The target was a PH domain-containing protein from Chloroflexota: MNREETLEWLDLILDATDRHEMMAIIRDSLGDFGGEFFETIDQEVSRYQAQNDQATADRLLEIARAVASLRQNRSENL

The starting antibody Fv, with heavy and light chains each numbered sequentially, was: VH: EVQLVESGGGLVQPGGSLRLSCAASGFTLNLKAMNWVRQAPGKGLEWVGEIISYGNSSTTHYAESVKGRFTISRDDSKNSLYLQMNSLKTEDTAVYYCARNRKGFEEYYNGPLGTGPWGQGTTVTVSS VL: DIVMTQTPLSLSVTPGQPASISCKSSQSVVSDDGRNLLNWVLQKPGQSPQRLIYEASKRASGVPDRFSGSGSGTDFTLKISRVEAEDVGVYYCMQRLKGVTFGQGTKLEIK

The predicted pose of the binder on its target:
């Protein structure tokens, strides 16, 4: 996922109605998370923190942790 | 410029079928939550359904009043959203809008996107 | 279905004066992640609807600061600090926790 696609994806997942929908979106996208994805999400976390919007920053961090966790579980099933 | 343009409305008899189209420009339908909303003459807004698109996958949800009769789909090659309406009833008479669910990060980076993420609407009249 | 009830259904306001619209849901619109899934939408005369407020209190891009949303759980309020002529139209609250349902609408007119 490049930077533009990542920002669009973040808009989608932040709009998820619940955690079940959030996790479904992550699982269906697992093949698309690369270095640009994590760089972009880190930049957005920093930007929301600088704007004193820690709630959004925390949600982005939760999403990043969920993505990393599901990618690691996939790799461990070799 | 972000635009949504609905088309395909018209006059149809009860029990008939009609397919509405929503052409998107200025953004791609992939990674978006899109909605159909309708407004009967002189009435308030009523949600019809949504499609949430990610990669080659999509998820749809419908209002109970249309479930089983209406189907939302997308065509990525035309950047278009469709509403297939079957078994139409007189209470389905309305202006139908397609709408993007949230402005999100794209709008933040690109500044204001003009007057909202809704199309101009297309009129469906179900009458004998 | 979650029923959304707006009050008042009609509002006539002198330009420059404040306006307030109440929206009550029949059950909580709070997601399991703590967000209030409550939006405010404006339909101006002869126009399609446009989003004003999402997540109860967040302004959509390009929406003037005179619009503010507040509330949580089942009770929500939209406030306009100084009504202007371009603010005329019908205001809807909507929930999106379980499907989507709209309130009846509140028509705002200028005296």
């Amino acid at each position: 996922m490049n930077r533009e696609e990542t920002l669009e994806w973040l808009d989608l997942i932040l709009d998820a109605t619940d955690r079940h929908e959030m996790m479904a979106i992550i699982r269906d996208s697992l093949g698309d998370f690369g270095g640009e994805f994590f760089e972009t999400i880190d930049q957005e976390v920093s930007r929301y923190q600088a704007q004193n919007d820690q709630a959004t920053a925390d949600r982005l961090l939760e999403i990043a942790r969920a993505v990393a966790s599901l990618r690691q579980n996939r790799s461990e099933n070799l | 410029e972000v635009q949504l343009v609905e088309s395909g409305g018209g006059l149809v008899q009860p029990g008939g079928s009609l397919r509405l189209s929503c052409a998107a420009s200025g953004f791609t339908l992939n990674l978006k939550a899109m909605n159909w909303v309708r407004q009967a003459p002189g009435k308030g807004l009523e949600w019809v359904g949504e499609i949430i698109s990610y990669g080659n996958s999509s998820t749809t949800h419908y209002a109970e009043s249309v479930k089983g009769r209406f189907t939302i789909s997308r065509d990525d090659s035309k950047n278009s959203l469709y509403l297939q309406m079957n078994s139409l009833k007189t209470e389905d008479t309305a202006v139908y809008y397609c709408a993007r669910n949230r402005k999100g990060f794209e709008e933040y980076y690109n500044g204001p996107l003009g007057t909202g993420p809704w199309g101009q609407g297309t009129t469906v009249t179900v009458s004998s | 279905d979650i029923v959304m009830t707006q009050t008042p259904l009609s509002l006539s306001v002198t330009p420059g004066q404040p306006a307030s619209i109440s929206c009550k849901s029949s059950q909580s619109v709070v997601s399991d992640d703590g967000r209030n899934l409550l939006n405010w939408v404006l339909q101006k005369p002869g126009q399609s609807p446009q989003r004003l407020i999402y997540e109860a209190s967040k302004r959509a891009s390009g929406v003037p600061d005179r619009f503010s949303g507040s509330g949580s759980g089942t009770d929500f309020t939209l406030k306009i600090s100084r009504v202007e002529a371009e603010d005329v139209g019908v205001y809807y609250c909507m929930q999106r926790l379980k499907g989507v349902t709209f309130g009846q609408g509140t028509k705002l007119e200028i005296k």

Every structure and binding outcome described here was computed rather than measured.

After heavy R102V, heavy K103N and light L97T, the first candidate showed a predicted loss in affinity relative to the starting design, which remained the running best. Heavy R102 had rested against target D15, while heavy K103 and light L97 had only grazed target D11 and T17, respectively. The candidate could not be placed reliably, but removing positive charge beside target aspartates may have been costly.

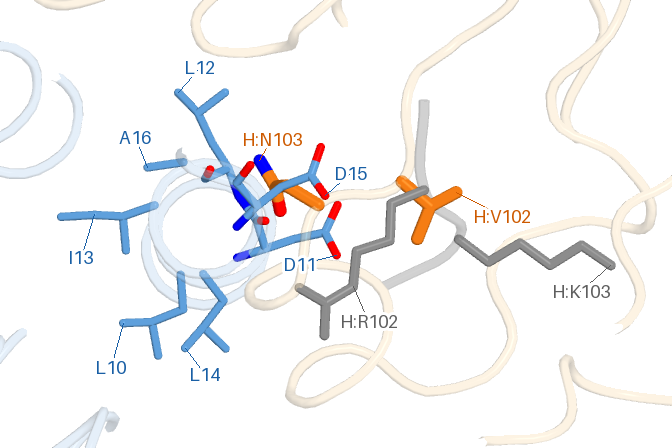
Heavy R102V and K103N are overlaid on the earlier pose near target D11 and D15, with old side chains gray, new ones orange and target residues blue. Dashes in these pictures mark polar contacts in a single prediction; some don't hold up in repeat predictions, and the text doesn't count them.

Our model estimated that heavy I52V, light S31G and light R35K together diminished binding. Heavy I52 had touched target L12, light S31 had hydrogen-bonded to the target backbone at T17, and light R35 had done so at L14 and A16. No dependable structure emerged, though glycine lacks serine's hydroxyl, and lysine bridges backbone carbonyls less readily than arginine.

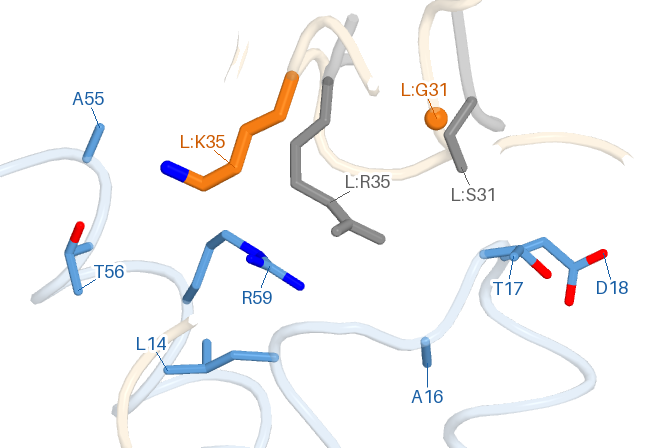
Light R35K and S31G are overlaid on the earlier pose near target L14, A16 and T17.

Applied to the running best, heavy I52L with heavy F105G was predicted to disfavor binding. The heavy F105 ring had nestled among target L7, L10, D11, L14 and Y48. Leaving this largely hydrophobic patch uncovered was a plausible cost, although the new geometry was uncertain and the change beside target L12 may also have mattered.

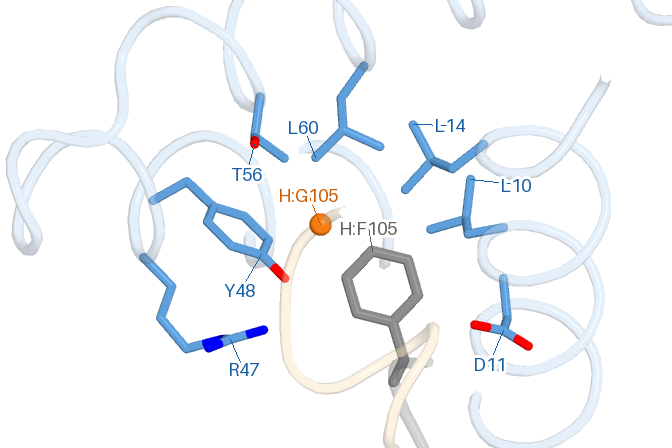
Heavy F105G is superimposed on the earlier pose beside target L10, L14 and Y48.

The candidate carrying heavy L31T, I52F and Y109T bound less strongly than the running best in the model. These positions had contacted target W9, L12 and L7, respectively, and the tyrosine had also hydrogen-bonded to target R3. The new contacts were unresolved, but the threonines offered less reach and less nonpolar surface.

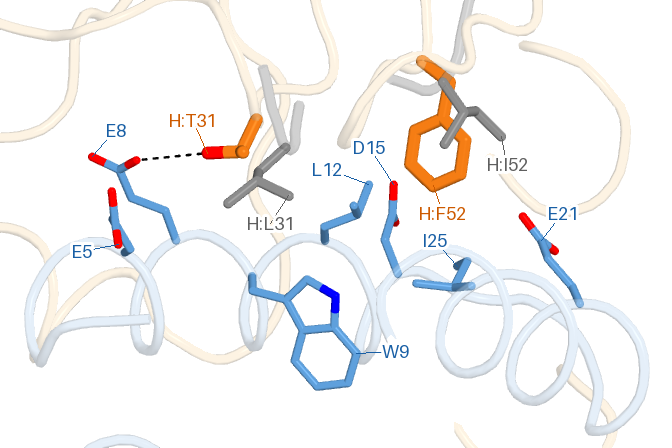
Heavy I52F and L31T appear with target W9, L12 and I25.

Following heavy R100E, heavy G104I and light R96K, the complex showed impaired predicted binding. Heavy R100 had made no lasting contact, whereas the heavy G104 backbone had hydrogen-bonded to target D11, and light R96 had held target D15 through both a salt bridge and a backbone hydrogen bond. Either polar anchor might have been disturbed, but no trustworthy pose showed which.

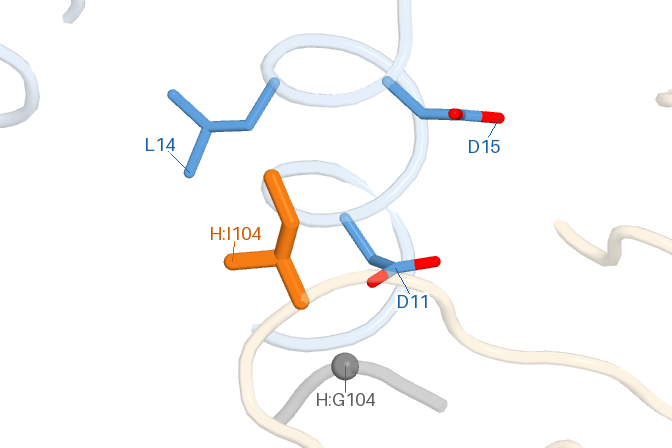
Heavy G104I appears with target D11, L14 and D15.

Of the running best and the candidate with heavy R100G and light R35E, the better predicted binder was the running best. Glutamate might have relieved the repulsion between light R35 and target R59, but it could not donate arginine's hydrogen bonds to the target backbone. That explanation remained tentative, since the placement was uncertain and glycine could also have loosened the heavy-chain loop.

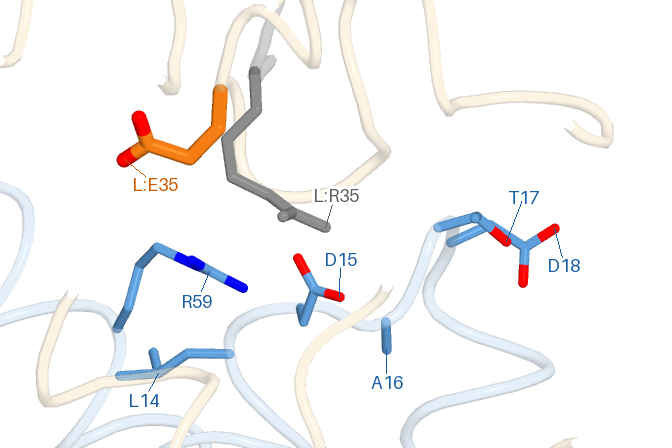
Light R35E is overlaid on the earlier pose near target L14, A16 and R59.

After heavy I52L and S57D, computed affinity fell below that of the running best. Heavy S57 had lain at the edge of target D28, so aspartate probably brought like charges together, while leucine reshaped the side chain facing target L12. No reliable structure was available to check either idea.

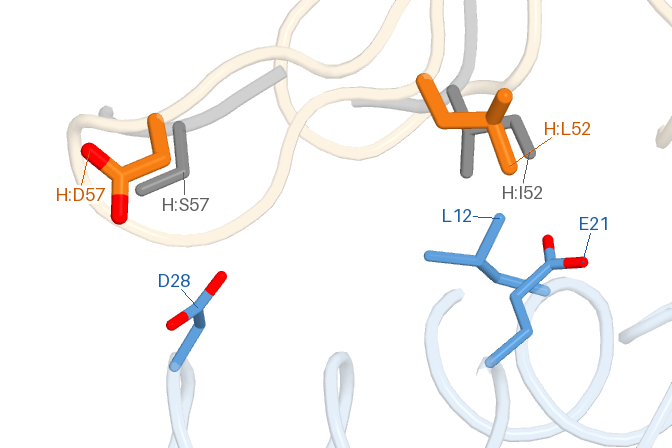
Heavy I52L and S57D are superimposed on the earlier pose beside target L12 and D28.

Our model estimated that light K58R boosted binding, and this candidate became the running best. In CDR-L2, lysine had merely brushed target T56, whereas arginine formed a salt bridge with target D53, presumably helped by its longer reach and broad charged group. Elsewhere, heavy S57 gained a hydrogen bond to target D28 and heavy R102 a salt bridge to target D11, while heavy F105 lost contact with target L10, L14 and Y48.

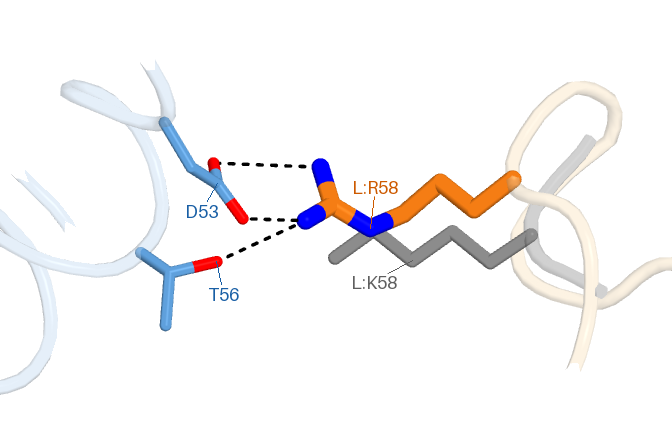
Light K58R appears with target D53 and T56.

Applied to the running best, heavy R102K, heavy Y108T and light R35W strongly disfavored modelled binding. They altered the partner of target D11, a faint contact with target R47 and the hydrogen-bond donor to target L14 and A16. The candidate found no convincing placement, and a bulky indole was probably a poor substitute for arginine against that backbone.

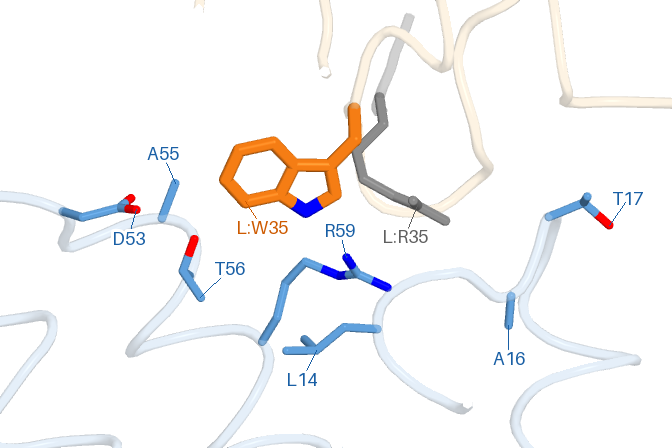
Light R35W is overlaid on the earlier pose near target L14, A16 and R59.

The candidate with heavy Y109L and light R96E was predicted to bind far less strongly than the running best. Heavy Y109 had by then only skimmed target R3 and L7, but light R96 had kept its salt bridge to target D15. Charge reversal there seemed the likelier cause, although the new arrangement could not be established.

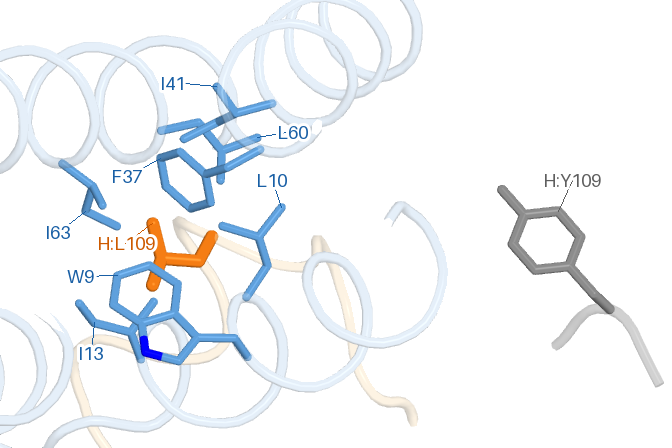
Heavy Y109L is superimposed on the earlier pose with target W9, L10 and I13.

Following heavy K103R, F105I and Y108E, the complex showed improved predicted binding, and all three CDR-H3 substitutions entered the running best. Heavy R103 lay against target L14 and D15, despite the nearby positive charge of target R59, where lysine had scarcely reached target D11. Heavy I105 traded the ring's contact with target L7 for L10 and L14, and its backbone hydrogen-bonded to target D11. Heavy E108 found no stable partner, and heavy Y54 lost contact with target L12. Better coverage of the helix's leucines plausibly helped, but no substitution was tested alone.

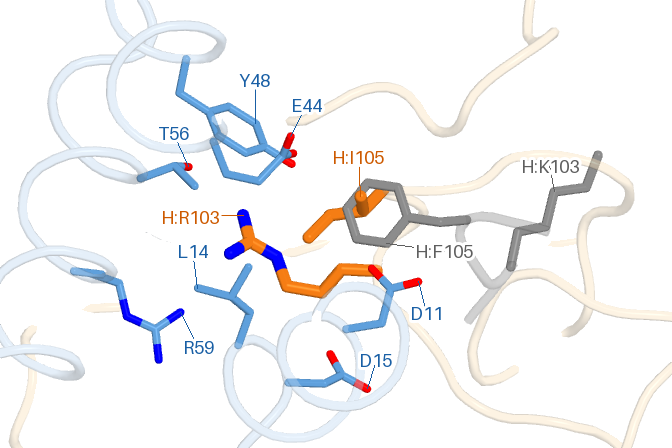
Heavy F105I and K103R appear near target D11, L14 and D15, with the old binder overlaid on the new pose.

Between the running best and its heavy E106L variant, the model preferred the running best as a binder. Glutamate had sat near the like charge of target E8, whereas leucine settled against target L7, L10 and Y48. The exchange looked chemically attractive, and the contacts did not explain the loss.

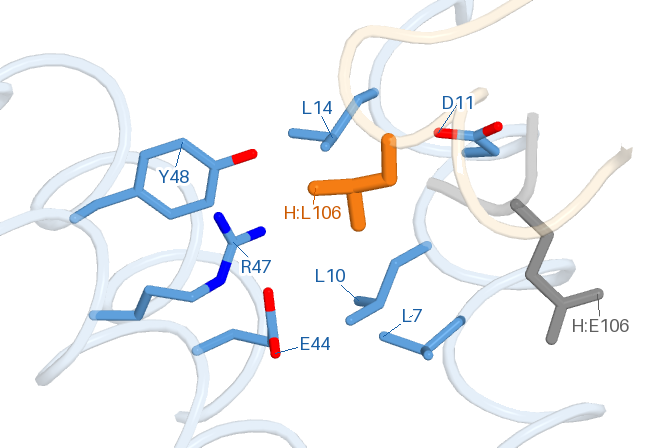
Heavy E106L appears near target L7, L10 and Y48, with the old binder overlaid on the new pose.

After heavy A33F, heavy L113H and light D32W, the binder lost predicted affinity relative to the running best. Heavy F33 pressed against target L12, heavy H113 stayed out of contact, and light W32 spread across target T17, D18, R19 and M22. Heavy E108 and Y109 also gained polar partners. However, hydrogen bonds to target D15 and D28 and to the target backbone at T17 and R19 disappeared, perhaps outweighing those gains.

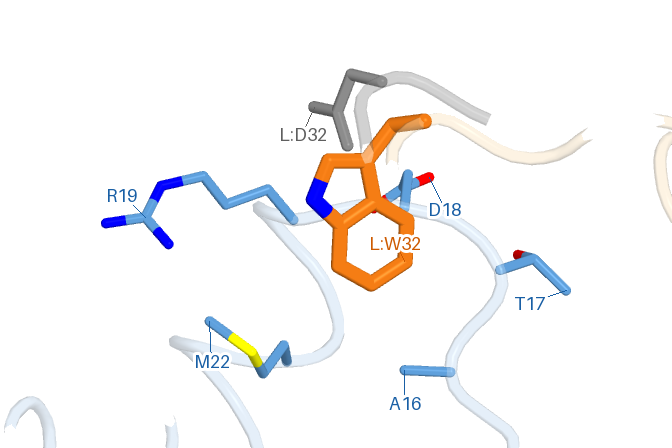
Light D32W appears with target T17, D18, R19 and M22.

Our model estimated that heavy R102K, heavy R103E and light D32Y sharply diminished binding. The heavy-chain arginines had faced target D11 and D15, and light D32 had hydrogen-bonded to the backbone of target R19. No credible pose resulted, but glutamate at heavy 103 was likely unwelcome beside that acidic stretch.

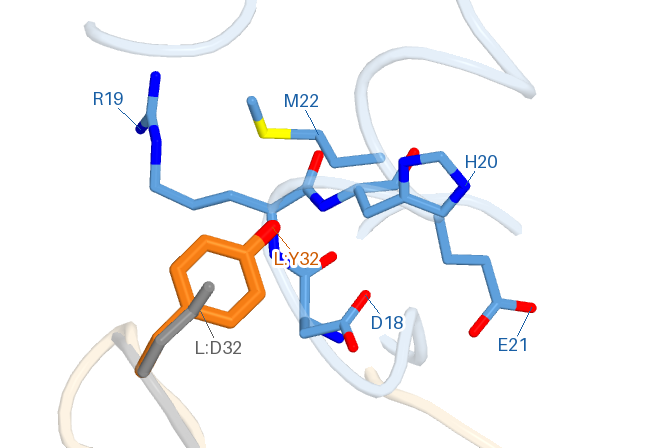
Light D32Y is overlaid on the earlier pose near target D18, R19 and M22.

Applied to the running best, heavy G104Y with light D32E greatly disfavored computed binding. Where glycine had made only slight contact, heavy Y104 leaned on target D11 and L14 and bonded to the former through its backbone. Light E32 kept target D18 but lost R19, light S31 lost its hydrogen bond to target T17, and heavy I105 no longer packed against target D11. The longer acid may have fitted the target loop poorly, or the tyrosine may have displaced its neighbor.

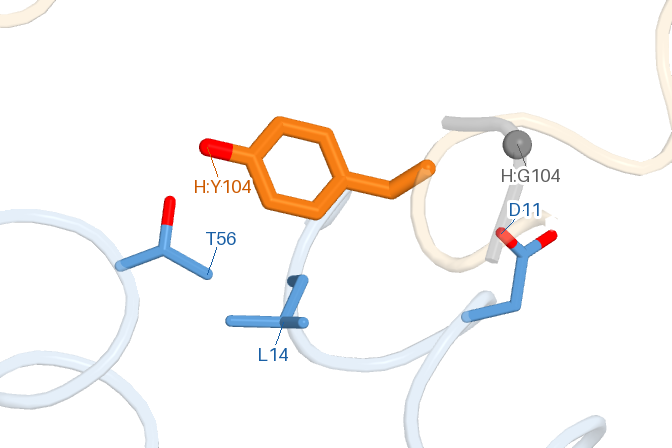
Heavy G104Y appears with target D11, L14 and T56.

The candidate bearing light D32Y and R58Y was expected to bind much more weakly than the running best. Light Y32 covered more surface and hydrogen-bonded to target R59, and heavy Y109 gained bonds to target E44 and R47. Yet hydrogen bonds to target D15, T17 and R19 vanished, and light Y58 retained neither the salt bridge to target D53 nor the hydrogen bond to target T56. The added contacts apparently could not replace these polar anchors.

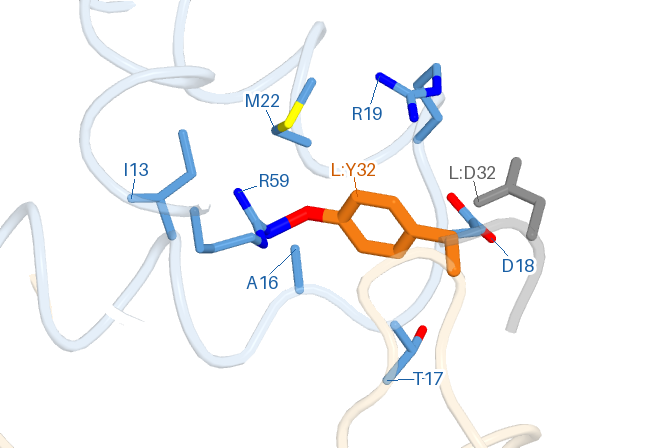
Light D32Y appears with target T17, R19, M22 and R59.

Following heavy I52M, heavy I105F and light D32S, modelled binding was severely impaired. Heavy I52 had been only marginally engaged, heavy I105 had fitted against target L10, D11 and L14, and light D32 had held target D18 and R19. Phenylalanine had been accommodated at heavy 105 earlier, and without a dependable structure the loss could not be assigned to one substitution.

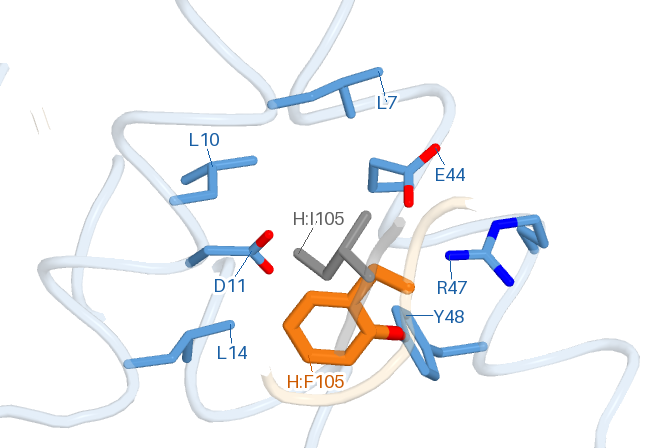
Heavy I105F appears with target L7, L10, L14 and Y48.

Of the running best and the candidate with heavy R102Q and E108Y, the better predicted binder was the candidate, and both substitutions were kept. Heavy Q102 gave up the salt bridge to target D11 and made no persistent contact, while the restored heavy Y108 lay against target R47. Heavy Y54 regained target L12, and the heavy E106 backbone hydrogen-bonded to target D11 despite their like charges. A better-seated loop may have repaid the lost salt bridge.

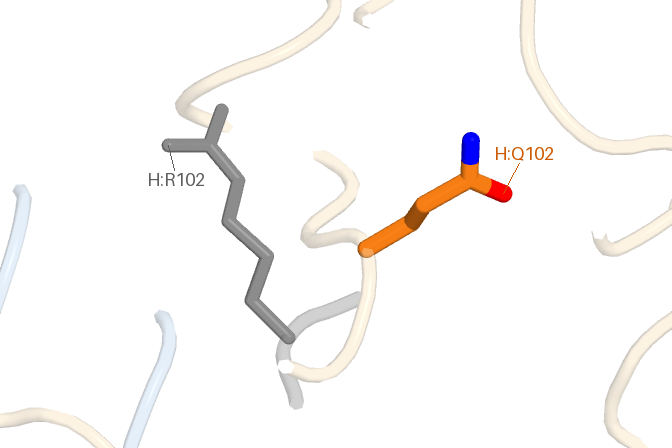
Heavy R102Q is shown with the old binder overlaid on the new pose and no target residue close enough to draw.

This candidate was the best overall, with predicted binding far better than the start. It carried light K58R and heavy R102Q, K103R and F105I: VH: EVQLVESGGGLVQPGGSLRLSCAASGFTLNLKAMNWVRQAPGKGLEWVGEIISYGNSSTTHYAESVKGRFTISRDDSKNSLYLQMNSLKTEDTAVYYCARNQRGIEEYYNGPLGTGPWGQGTTVTVSS VL: DIVMTQTPLSLSVTPGQPASISCKSSQSVVSDDGRNLLNWVLQKPGQSPQRLIYEASRRASGVPDRFSGSGSGTDFTLKISRVEAEDVGVYYCMQRLKGVTFGQGTKLEIK

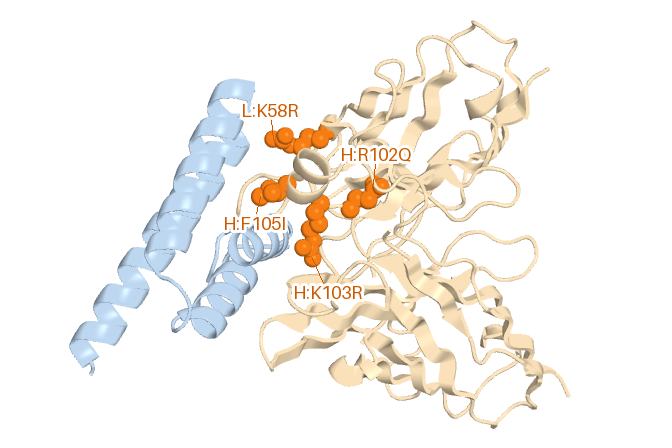
The final complex shows the target in pale blue, the binder in pale orange and side chains differing from the start as orange spheres.

The predictions favored a CDR-H3 that offered backbone hydrogen bonds to target D11 from heavy 104 to 106 and covered the surrounding leucines. The best combination had arginine at heavy 103, glycine at 104, isoleucine at 105 and glutamate at 106, with tyrosines at 108 and 109 meeting target R47, R3 and E44. Alongside, heavy L31 and Y54 supplied nonpolar surface for target W9, L12 and I25, and heavy K32 paired with target E8.

On the light chain, the predictions favored precise polar contacts: arginine at 58 for target D53, at 96 for target D15 and at 35 for the target backbone, with short polar residues at 31 and 32 against target T17 to R19 and aspartate at 33 for target R59. Only light K58R was shown to help on its own. Leucine at heavy 106 was disfavored, as were combinations that replaced light D32, R35 or R96, enlarged heavy G104, or put new acids opposite target D15 or D28. Extra contact surface repeatedly failed to improve predicted binding when existing hydrogen bonds were lost with it.